Interviewer: How does an antibody grip a surface where acidic side chains, which are costly to strip of water, lie beside aromatic rings and small alanines? That is the problem at this site on a YHS domain-containing protein from Actinomycetes.

The target is: MSSCCSTNETNPAAENGGRENLLGGGGDDMTTCPVMVGTPVSKKTAEAAGLYRDFEGERYYFCCAGCGPAFDSDPAKYAANMA

The starting antibody Fv is: VH: EVQLVESGGGLVQPGGSLRLSCAASGFSFFLSIMNWVRQAPGKGLEWVGEIRRKRRGYTTHYAESVKGRFTISRDDSKNSLYLQMNSLKTEDTAVYYCARKIFLGRSESGPSVNDAPWGQGTTVTVSS VL: DIVMTQTPLSLSVTPGQPASISCKSSQSLVDSYGYTYLNWVLQKPGQSPQRLIYEVSYRFSGVPDRFSGSGSGTDFTLKISRVEAEDVGVYYCMQSLNGMTFGQGTKLEIK

Co-folded model of the target and the binder:
């Protein structure tokens, strides 16, 4: 597996009616990885881990470390996944 | 290489209309915020307005001096930016530039910036 | 609207001597990610504007290292350590946080 894998980082309490996302924060804290398209990413968690890039005025957040270098190879291609 | 080429300038009477074009190449135009900037003869640089990306609904913002008279639009399939100028005044006489908004970032090599060169501009003259 | 105020508006400098231009913004130019959207632009006589400095202090490619920028928040400075004849023109500070607004320009001449 050359790209990162998303593990299920969903807070177990989210299955019980969405009470307090301990790792994901509120609704606006969640986004998706532009490299592993559709993979959920917590903005706060990704920022703390350095799993992001700023490109053309937007911050893109990655599900794992392998996605950063992939994004760097063609930022416009991956940024288009979020358009 | 990034290039911006303005066209459509000319001589027009007060109250007239003119449409400027900006052809962009060498970058992902659809990801860029684009601006119009003008410079009256012997004067400084003056911002005219901006248009945001499709992701932001193509919203526009204008300097007060042109609001209601000028309209910025874009066609991402043609990598083109437009300025529709109506109800022109002698004060609108200027060289008009299109400009890519500068965005900052960080890379493994340190600080980064998108490539945002200036074009040659296109001259609009509003006179009787 | 963010107002950019430059001083002085005119400079006359002996070749080889330093020059300094001040720029103040009416509000902070720092965005939510910590980037400071302050730039410097040079317009040489008869030419289109050209990029000089981005993010306060970083030179664009091809800009000589005698140009340096500094400052933070709302107060910024461009310095030329040794002015050369090719440096004549009008220098603008420009904010690009909201729109693109310019200072009045500082005309640099050789005396």
């Amino acid at each position: 597996m050359s790209s990162c894998c998303s593990t299920n980082e969903t807070n177990p309490a989210a299955e019980n009616g969405g009470r307090e996302n301990l790792l994901g924060g509120g609704g606006d804290d969640m986004t998706t990885c532009p490299v592993m398209v559709g993979t959920p990413v917590s903005k706060k968690t990704a920022e703390a881990a350095g799993l992001y890039r700023d490109f053309e005025g937007e911050r893109y957040y990655f599900c794992c470390a392998g996605c950063g270098p992939a994004f760097d190879s063609d930022p416009a291609k991956y940024a288009a996944n979020m358009a | 290489e990034v290039q911006l080429v303005e066209s459509g300038g000319g001589l027009v009477q007060p109250g007239g209309s003119l449409r400027l074009s900006c052809a962009a190449s060498g970058f992902s135009f659809f990801l860029s915020i684009m601006n119009w900037v003008r410079q009256a003869p012997g004067k400084g640089l003056e911002w005219v307005g901006e248009i945001r990306r499709k992701r932001r609904g193509y919203t526009t913002h204008y300097a007060e001096s042109v609001k209601g008279r000028f309209t910025i639009s874009r066609d991402d399939s043609k990598n083109s930016l437009y300025l529709q100028m109506n109800s022109l005044k002698t004060e609108d006489t200027a060289v008009y530039y299109c400009a890519r908004k500068i965005f900052l970032g960080r890379s493994e090599s340190g600080p980064s910036v998108n490539d945002a060169p200036w074009g040659q501009g296109t001259t609009v003259t509003v006179s009787s | 609207d963010i107002v950019m105020t430059q001083t002085p508006l005119s400079l006359s400098v002996t070749p080889g001597q330093p020059a300094s231009i001040s720029c103040k913004s009416s509000q902070s130019l720092v965005d939510s990610y910590g980037y400071t959207y302050l730039n410097w632009v040079l317009q040489k006589p008869g030419q289109s504007p050209q990029r000089l400095i981005y993010e306060v202090s970083y030179r664009f490619s091809g800009v000589p290292d005698r140009f340096s920028g500094s400052g933070s928040g709302t107060d910024f400075t461009l310095k030329i350590s040794r002015v050369e004849a090719e440096d004549v023109g009008v220098y603008y500070c420009m904010q690009s946080l909201n729109g693109m607004t310019f200072g009045q320009g500082t005309k640099l001449e050789i005396k």

Designer: Every structure and binding effect here comes from computation, not measurement. H: and L: mark the binder's heavy and light chains, each numbered sequentially, and target residues have no prefix.

Interviewer: Choose one label for H:Ile33Tyr + H:Gly105Asn + H:Ser109Asn: beneficial, detrimental or neutral.

Designer: Predicted to be highly beneficial. The starting design has no reliably placed complex. Now H:Tyr33 in CDR-H1 hydrogen-bonds to Glu58, while H:Asn105 in CDR-H3 rests against Phe55 and bonds to the Glu56 backbone. H:Asn109 makes no lasting contact. The new bonds may anchor the loops, though no swap can take sole credit. This candidate becomes the running best.

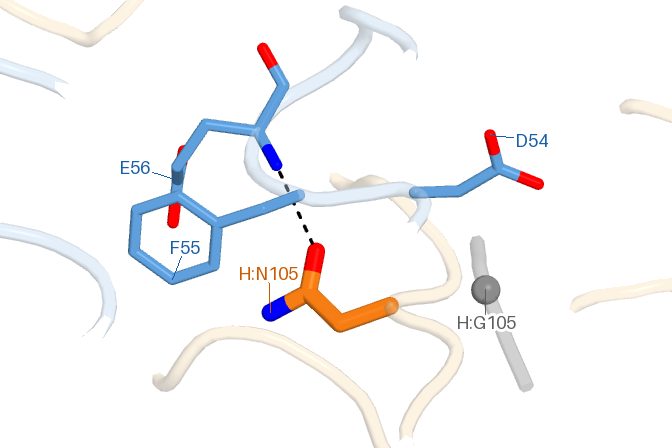
H:Gly105Asn is shown with the old residue in gray, the new in orange, and target Asp54, Phe55 and Glu56 in blue. Here and below, any dashes link polar atoms that lie close in one sampled model; the text follows the consensus of the predictions, so the two can differ.

Interviewer: Say we add H:Ser32Arg. Gain, loss or no real change in binding?

Designer: A large predicted loss. This CDR-H1 serine grazes Glu56. Arginine forms a salt bridge with it, while H:Asn114 loses its hydrogen bond to the same glutamate. Crowding is possible, but the contacts hardly explain so large a drop.

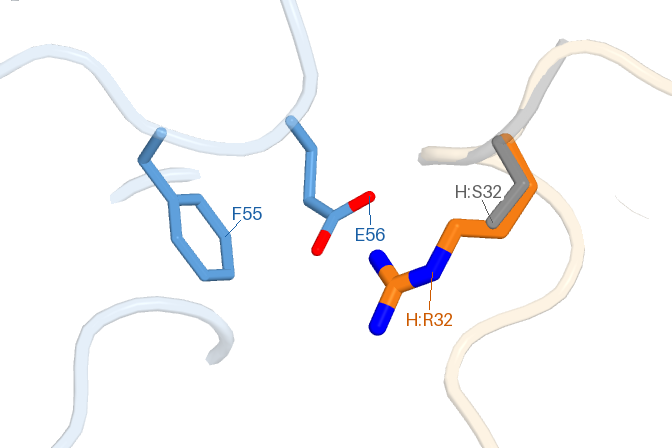
H:Ser32Arg is shown with target Phe55 and Glu56.

Interviewer: Would H:Leu104Gly disrupt binding?

Designer: Yes, modelled binding weakens. A faint contact with Asp54 disappears, as does the bond from the H:Glu108 backbone to Asp72. Leucine may help shape CDR-H3, which flexible glycine would do poorly.

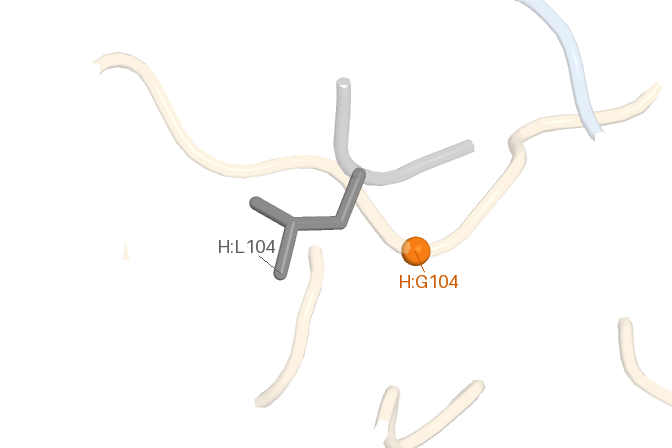
H:Leu104Gly is shown with no target residue near enough to draw.

Interviewer: Is H:Arg106Leu + H:Ser107Pro + H:Glu108Pro likely to strengthen binding?

Designer: No, the prediction is neutral. H:Leu106 keeps arginine's backbone bond to Asp54 and adds packing against Tyr52 and Asp54. The prolines loosen contact with Asp72, removing both a hydrogen bond and a close pair of negative charges, and H:Asn114 loses its bond to Glu56. Gains and losses may cancel, and the swaps are not kept.

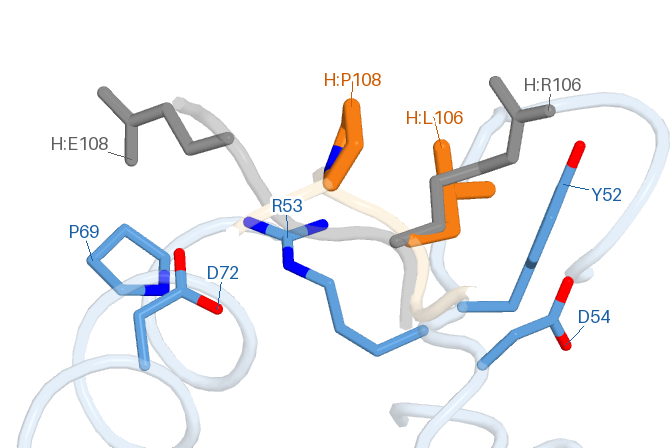
H:Arg106Leu + H:Glu108Pro is shown with target Tyr52, Arg53, Asp54, Pro69 and Asp72.

Interviewer: If H:Ser107Glu goes in, is the complex more or less stable?

Designer: Less stable, as computed. Serine sits against Asp72, whereas glutamate only brushes it, and the neighboring H:Glu108 backbone loses its bond there. Repulsion from another carboxylate beside Asp72 is a plausible cause.

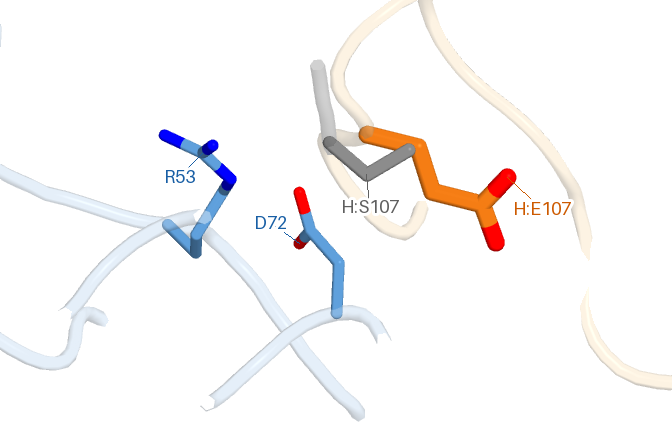
H:Ser107Glu is shown with target Arg53 and Asp72.

Interviewer: Is H:Arg55His + H:Arg56Tyr + H:Leu104Ala beneficial, detrimental or neutral?

Designer: Predicted to be severely detrimental. In CDR-H2, histidine keeps the bond to the Met82 backbone but not the packing, and tyrosine trades a salt bridge with Glu58 for a hydrogen bond and packing. Alanine no longer reaches Asp54. The binder shifts, gaining an H:Arg53 salt bridge to Glu58 but losing CDR-H3 contacts with Asp54, Phe55 and Asp72. Removing two positive charges from an acidic site may contribute.

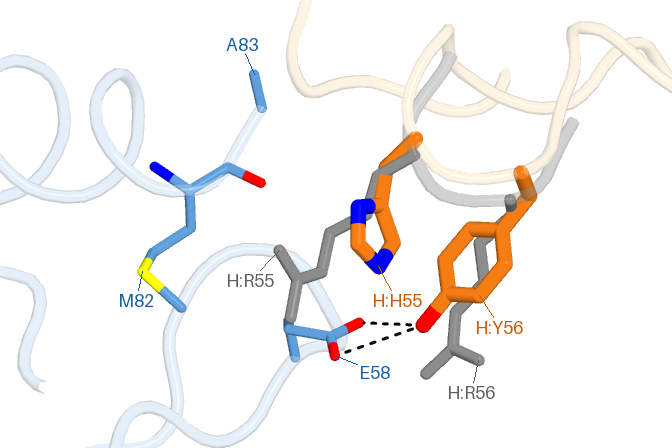
H:Arg55His + H:Arg56Tyr is shown with target Glu58, Met82 and Ala83.

Interviewer: Suppose we make L:Tyr33Gly. Gain, loss or no real change?

Designer: No real change in predicted binding. This CDR-L1 ring lies against Arg59. Glycine gives that up, and the H:Asn114 bond to Glu56 goes too, so neither contact seems essential. The running best keeps its tyrosine.

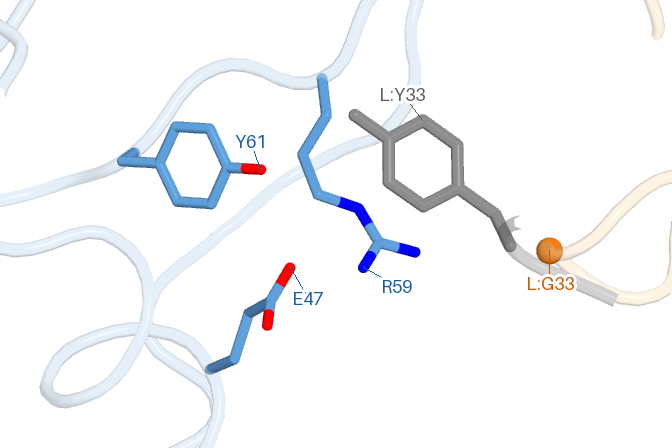
L:Tyr33Gly is shown with target Glu47, Arg59 and Tyr61.

Interviewer: Would H:Ser28Ile disrupt binding?

Designer: Yes, it is expected to weaken it. Serine in CDR-H1 just reaches Ala76 on a target helix, and isoleucine makes fuller contact. That looks chemically reasonable, so the contacts leave the loss unexplained.

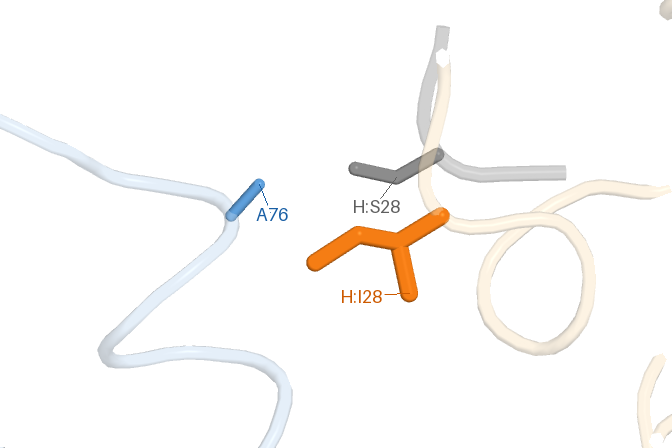
H:Ser28Ile is shown with target Ala76.

Interviewer: Is H:Tyr33Arg + H:Glu108Gln + L:Tyr33Trp likely to strengthen binding?

Designer: No, it is modelled as neutral. H:Arg33 loses tyrosine's bond to Glu58. H:Gln108 keeps the backbone bond to Asp72, removes the like charge and nestles against Pro69 and Asp72. L:Trp33 covers Asp54 as well as Arg59. These changes may offset each other, and none is carried forward.

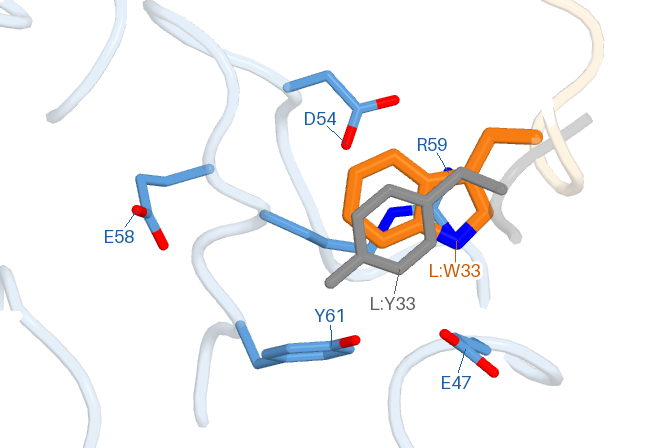
L:Tyr33Trp is shown with target Glu47, Asp54, Glu58, Arg59 and Tyr61.

Interviewer: With H:Leu31Phe, is the complex more or less stable?

Designer: Less stable, by prediction. Leucine fits against Ala76 and Ala79. Phenylalanine also reaches Phe55, Glu56 and Ala80, but H:Phe30 loses Ala80 and H:Arg53 loses its hydrogen bond to Tyr60. The ring seems to gain contacts at its neighbors' expense.

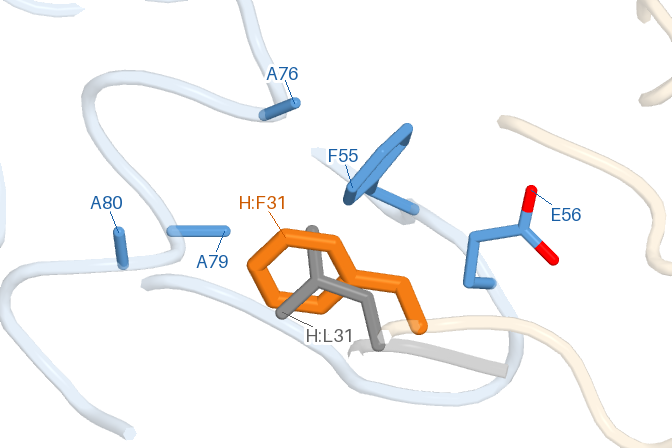
H:Leu31Phe is shown with target Phe55, Glu56, Ala76, Ala79 and Ala80.

Interviewer: Which label fits H:Asn105Met: beneficial, detrimental or neutral?

Designer: Detrimental to computed binding. Asparagine lies against Phe55 and bonds to the Glu56 backbone, while methionine only skims Asp54 and Phe55. This single swap suggests that a compact amide suits the exposed backbone better than a longer nonpolar chain.

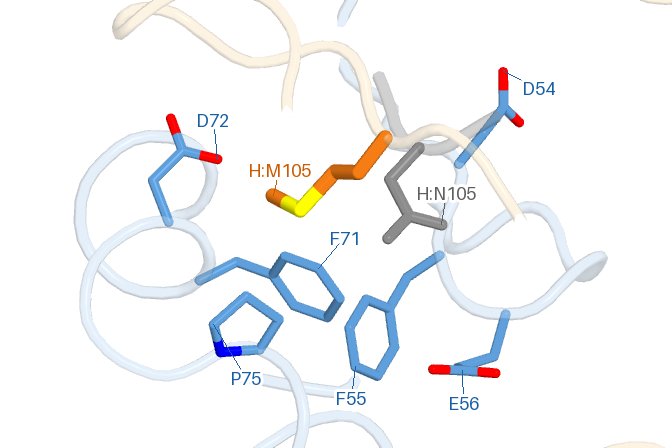
H:Asn105Met is shown with target residues including Asp54, Phe55 and Glu56.

Interviewer: Say we introduce H:Ser32Asn + H:Ser107Glu + H:Asn114His. Gain, loss or no real change?

Designer: A large modelled loss. H:Asn32 grazes Glu56 as serine does, and H:His114 keeps the hydrogen bond to Glu56 but loses the packing. H:Glu107 again loosens contact with Asp72. That swap is unfavorable alone, but the shares of the other two cannot be separated.

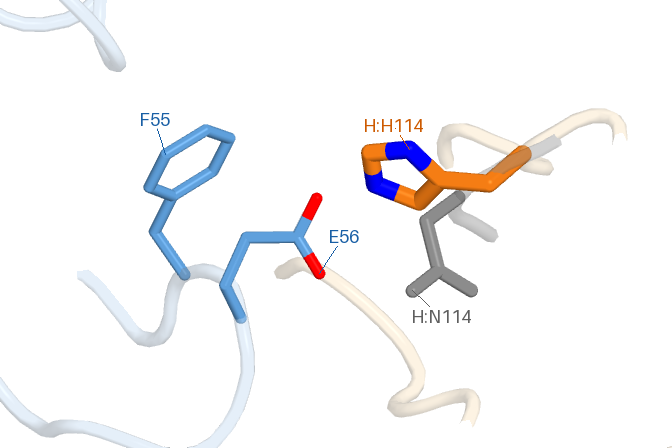
H:Asn114His is shown with target Phe55 and Glu56.

Interviewer: Would H:Leu31Glu + H:Arg53Ser + H:Leu104Thr disrupt binding?

Designer: Yes, severe disruption is predicted. H:Glu31 leaves Ala76 and Ala79 for Phe55 and Glu56, H:Ser53 loses the bond to Tyr60, and H:Thr104 keeps only the faint Asp54 contact. H:Arg55 gains packing against Glu58 and Tyr60, apparently too little to compensate. A carboxylate is probably a poor substitute for leucine beside alanine methyl groups, though its effect is not isolated.

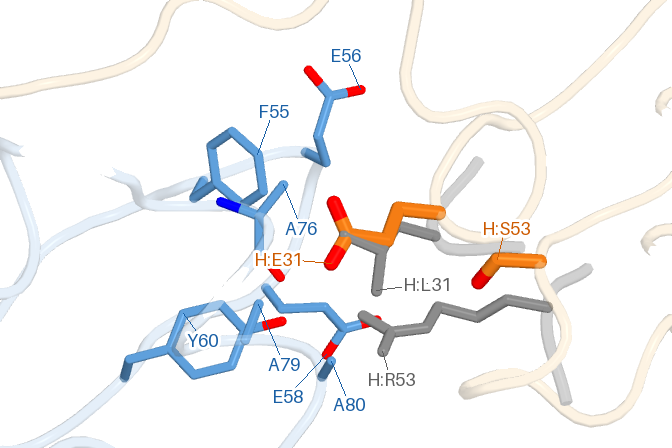
H:Leu31Glu + H:Arg53Ser is shown with target residues including Phe55, Glu56, Tyr60, Ala76 and Ala79.

Interviewer: Is L:Tyr33Gln likely to strengthen binding?

Designer: No, it is predicted to weaken it. Glutamine replaces the ring's packing against Arg59 with a hydrogen bond. Since glycine is tolerated here, losing the ring cannot be the whole reason, and the contacts offer no clear one.

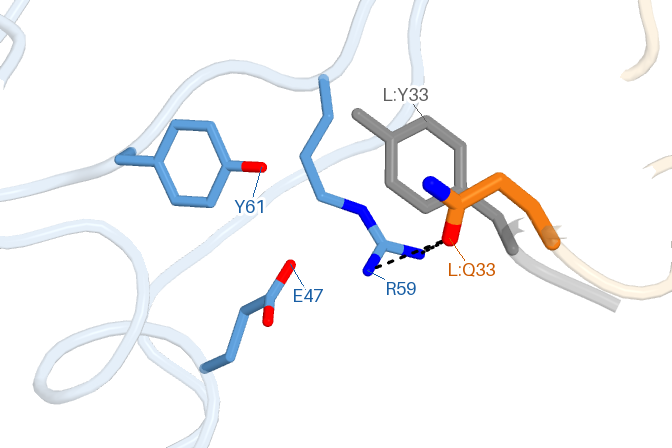
L:Tyr33Gln is shown with target Glu47, Arg59 and Tyr61.

Interviewer: If H:Asn114Gly goes in, is the complex more or less stable?

Designer: About equally stable, as modelled. Asparagine's hydrogen bond and packing with Glu56 dwindle to a light touch, and H:Arg55 loses its bond to the Met82 backbone. Such bonds may be worth little more than the bonds to water they replace. The running best stays.

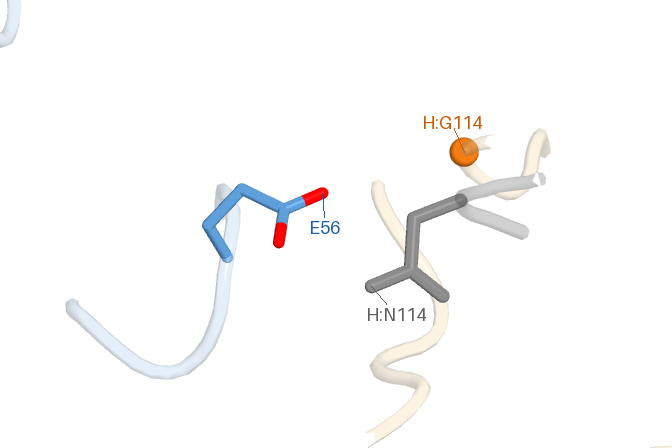
H:Asn114Gly is shown with target Glu56.

Interviewer: Choose a label for H:Ser112Tyr: beneficial, detrimental or neutral.

Designer: Beneficial to predicted binding. This CDR-H3 serine has no lasting target contact, whereas tyrosine reaches Phe55. The larger ring probably buries more of that nonpolar side chain without displacing other contacts. This candidate becomes the running best.

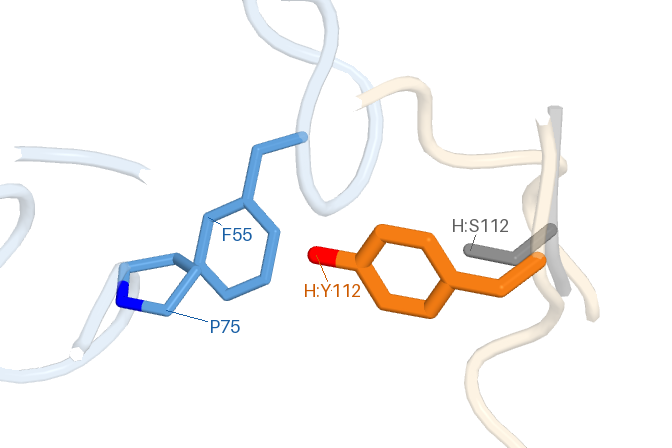
H:Ser112Tyr is shown with target Phe55 and Pro75.

Interviewer: Say we add H:Arg53Trp + H:Arg56Asn + H:Phe103Trp. Gain, loss or no real change?

Designer: A large computed loss. H:Trp53 trades the Tyr60 bond for contact with Ala83, and H:Asn56 scarcely reaches Glu58, where arginine makes a salt bridge. H:Trp103 covers Glu56 and Gly57 as phenylalanine does, while H:Leu31 slips from Ala79 toward Glu56. The lost arginine contacts are plausible causes, but neither is tested alone.

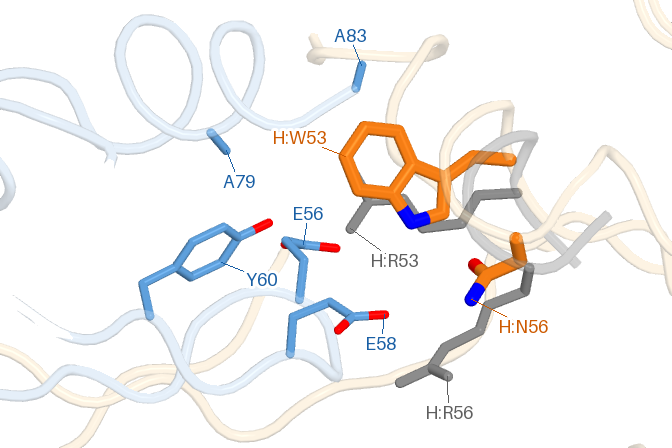
H:Arg53Trp + H:Arg56Asn is shown with target Glu56, Glu58, Tyr60, Ala79 and Ala83.

Interviewer: Would H:Arg55Asp + H:Glu108Ile + H:Asn114Lys disrupt binding?

Designer: Yes, predicted binding falls sharply. In the running best, H:Arg55 forms a salt bridge with Glu58 and holds Met82. Aspartate loses both and sets a negative charge beside Glu58. H:Ile108 loses the backbone bond to Asp72, and H:Lys114 leaves Glu56 for Phe55. H:Arg53 also turns from Tyr60 to Glu56 and Glu58. The charge reversal likely contributes, though all three swaps alter contacts.

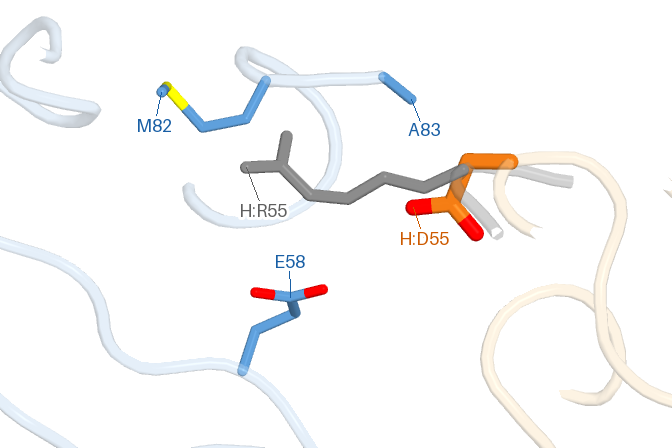
H:Arg55Asp is shown with target Glu58, Met82 and Ala83.

Interviewer: Which candidate is best overall?

Designer: The one carrying H:Ile33Tyr + H:Gly105Asn + H:Ser109Asn + H:Ser112Tyr. It is predicted to bind far better than the start, with moderate confidence in the modelled interface.

Its sequence is: VH: EVQLVESGGGLVQPGGSLRLSCAASGFSFFLSYMNWVRQAPGKGLEWVGEIRRKRRGYTTHYAESVKGRFTISRDDSKNSLYLQMNSLKTEDTAVYYCARKIFLNRSENGPYVNDAPWGQGTTVTVSS VL: DIVMTQTPLSLSVTPGQPASISCKSSQSLVDSYGYTYLNWVLQKPGQSPQRLIYEVSYRFSGVPDRFSGSGSGTDFTLKISRVEAEDVGVYYCMQSLNGMTFGQGTKLEIK

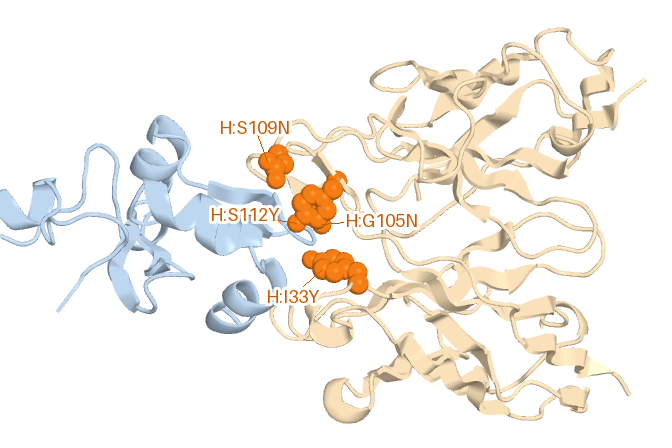
The whole final complex is shown with the target in pale blue, the binder in pale orange, and side chains that differ from the start as orange spheres.

Interviewer: What does this target want from a binder?

Designer: The predictions favor positive charge facing its glutamates: H:Arg55 and H:Arg56 at Glu58, and H:Arg100 at Glu56, with H:Arg53 bonding to Tyr60. That rests on combined swaps and, for H:Arg100, on the modelled contact alone. Around Phe55, they favor a compact amide at H:Asn105 and an aromatic ring at H:Tyr112. The helix alanines suit a medium-sized nonpolar side chain, H:Leu31, alongside H:Phe30. CDR-H3 also makes backbone bonds to Asp54 and Asp72, perhaps supported by H:Leu104.

They disfavor stripping the CDR-H2 arginines, adding acid near Asp72 or Glu58, replacing H:Leu104 with glycine, and the bulkier residues tried at H:Ser28, H:Leu31 and H:Ser32. H:Asn114 and L:Tyr33 each tolerate glycine, though the latter fares worse as glutamine. An added contact here is no guarantee of better predicted binding, especially when a neighbor loses its hold.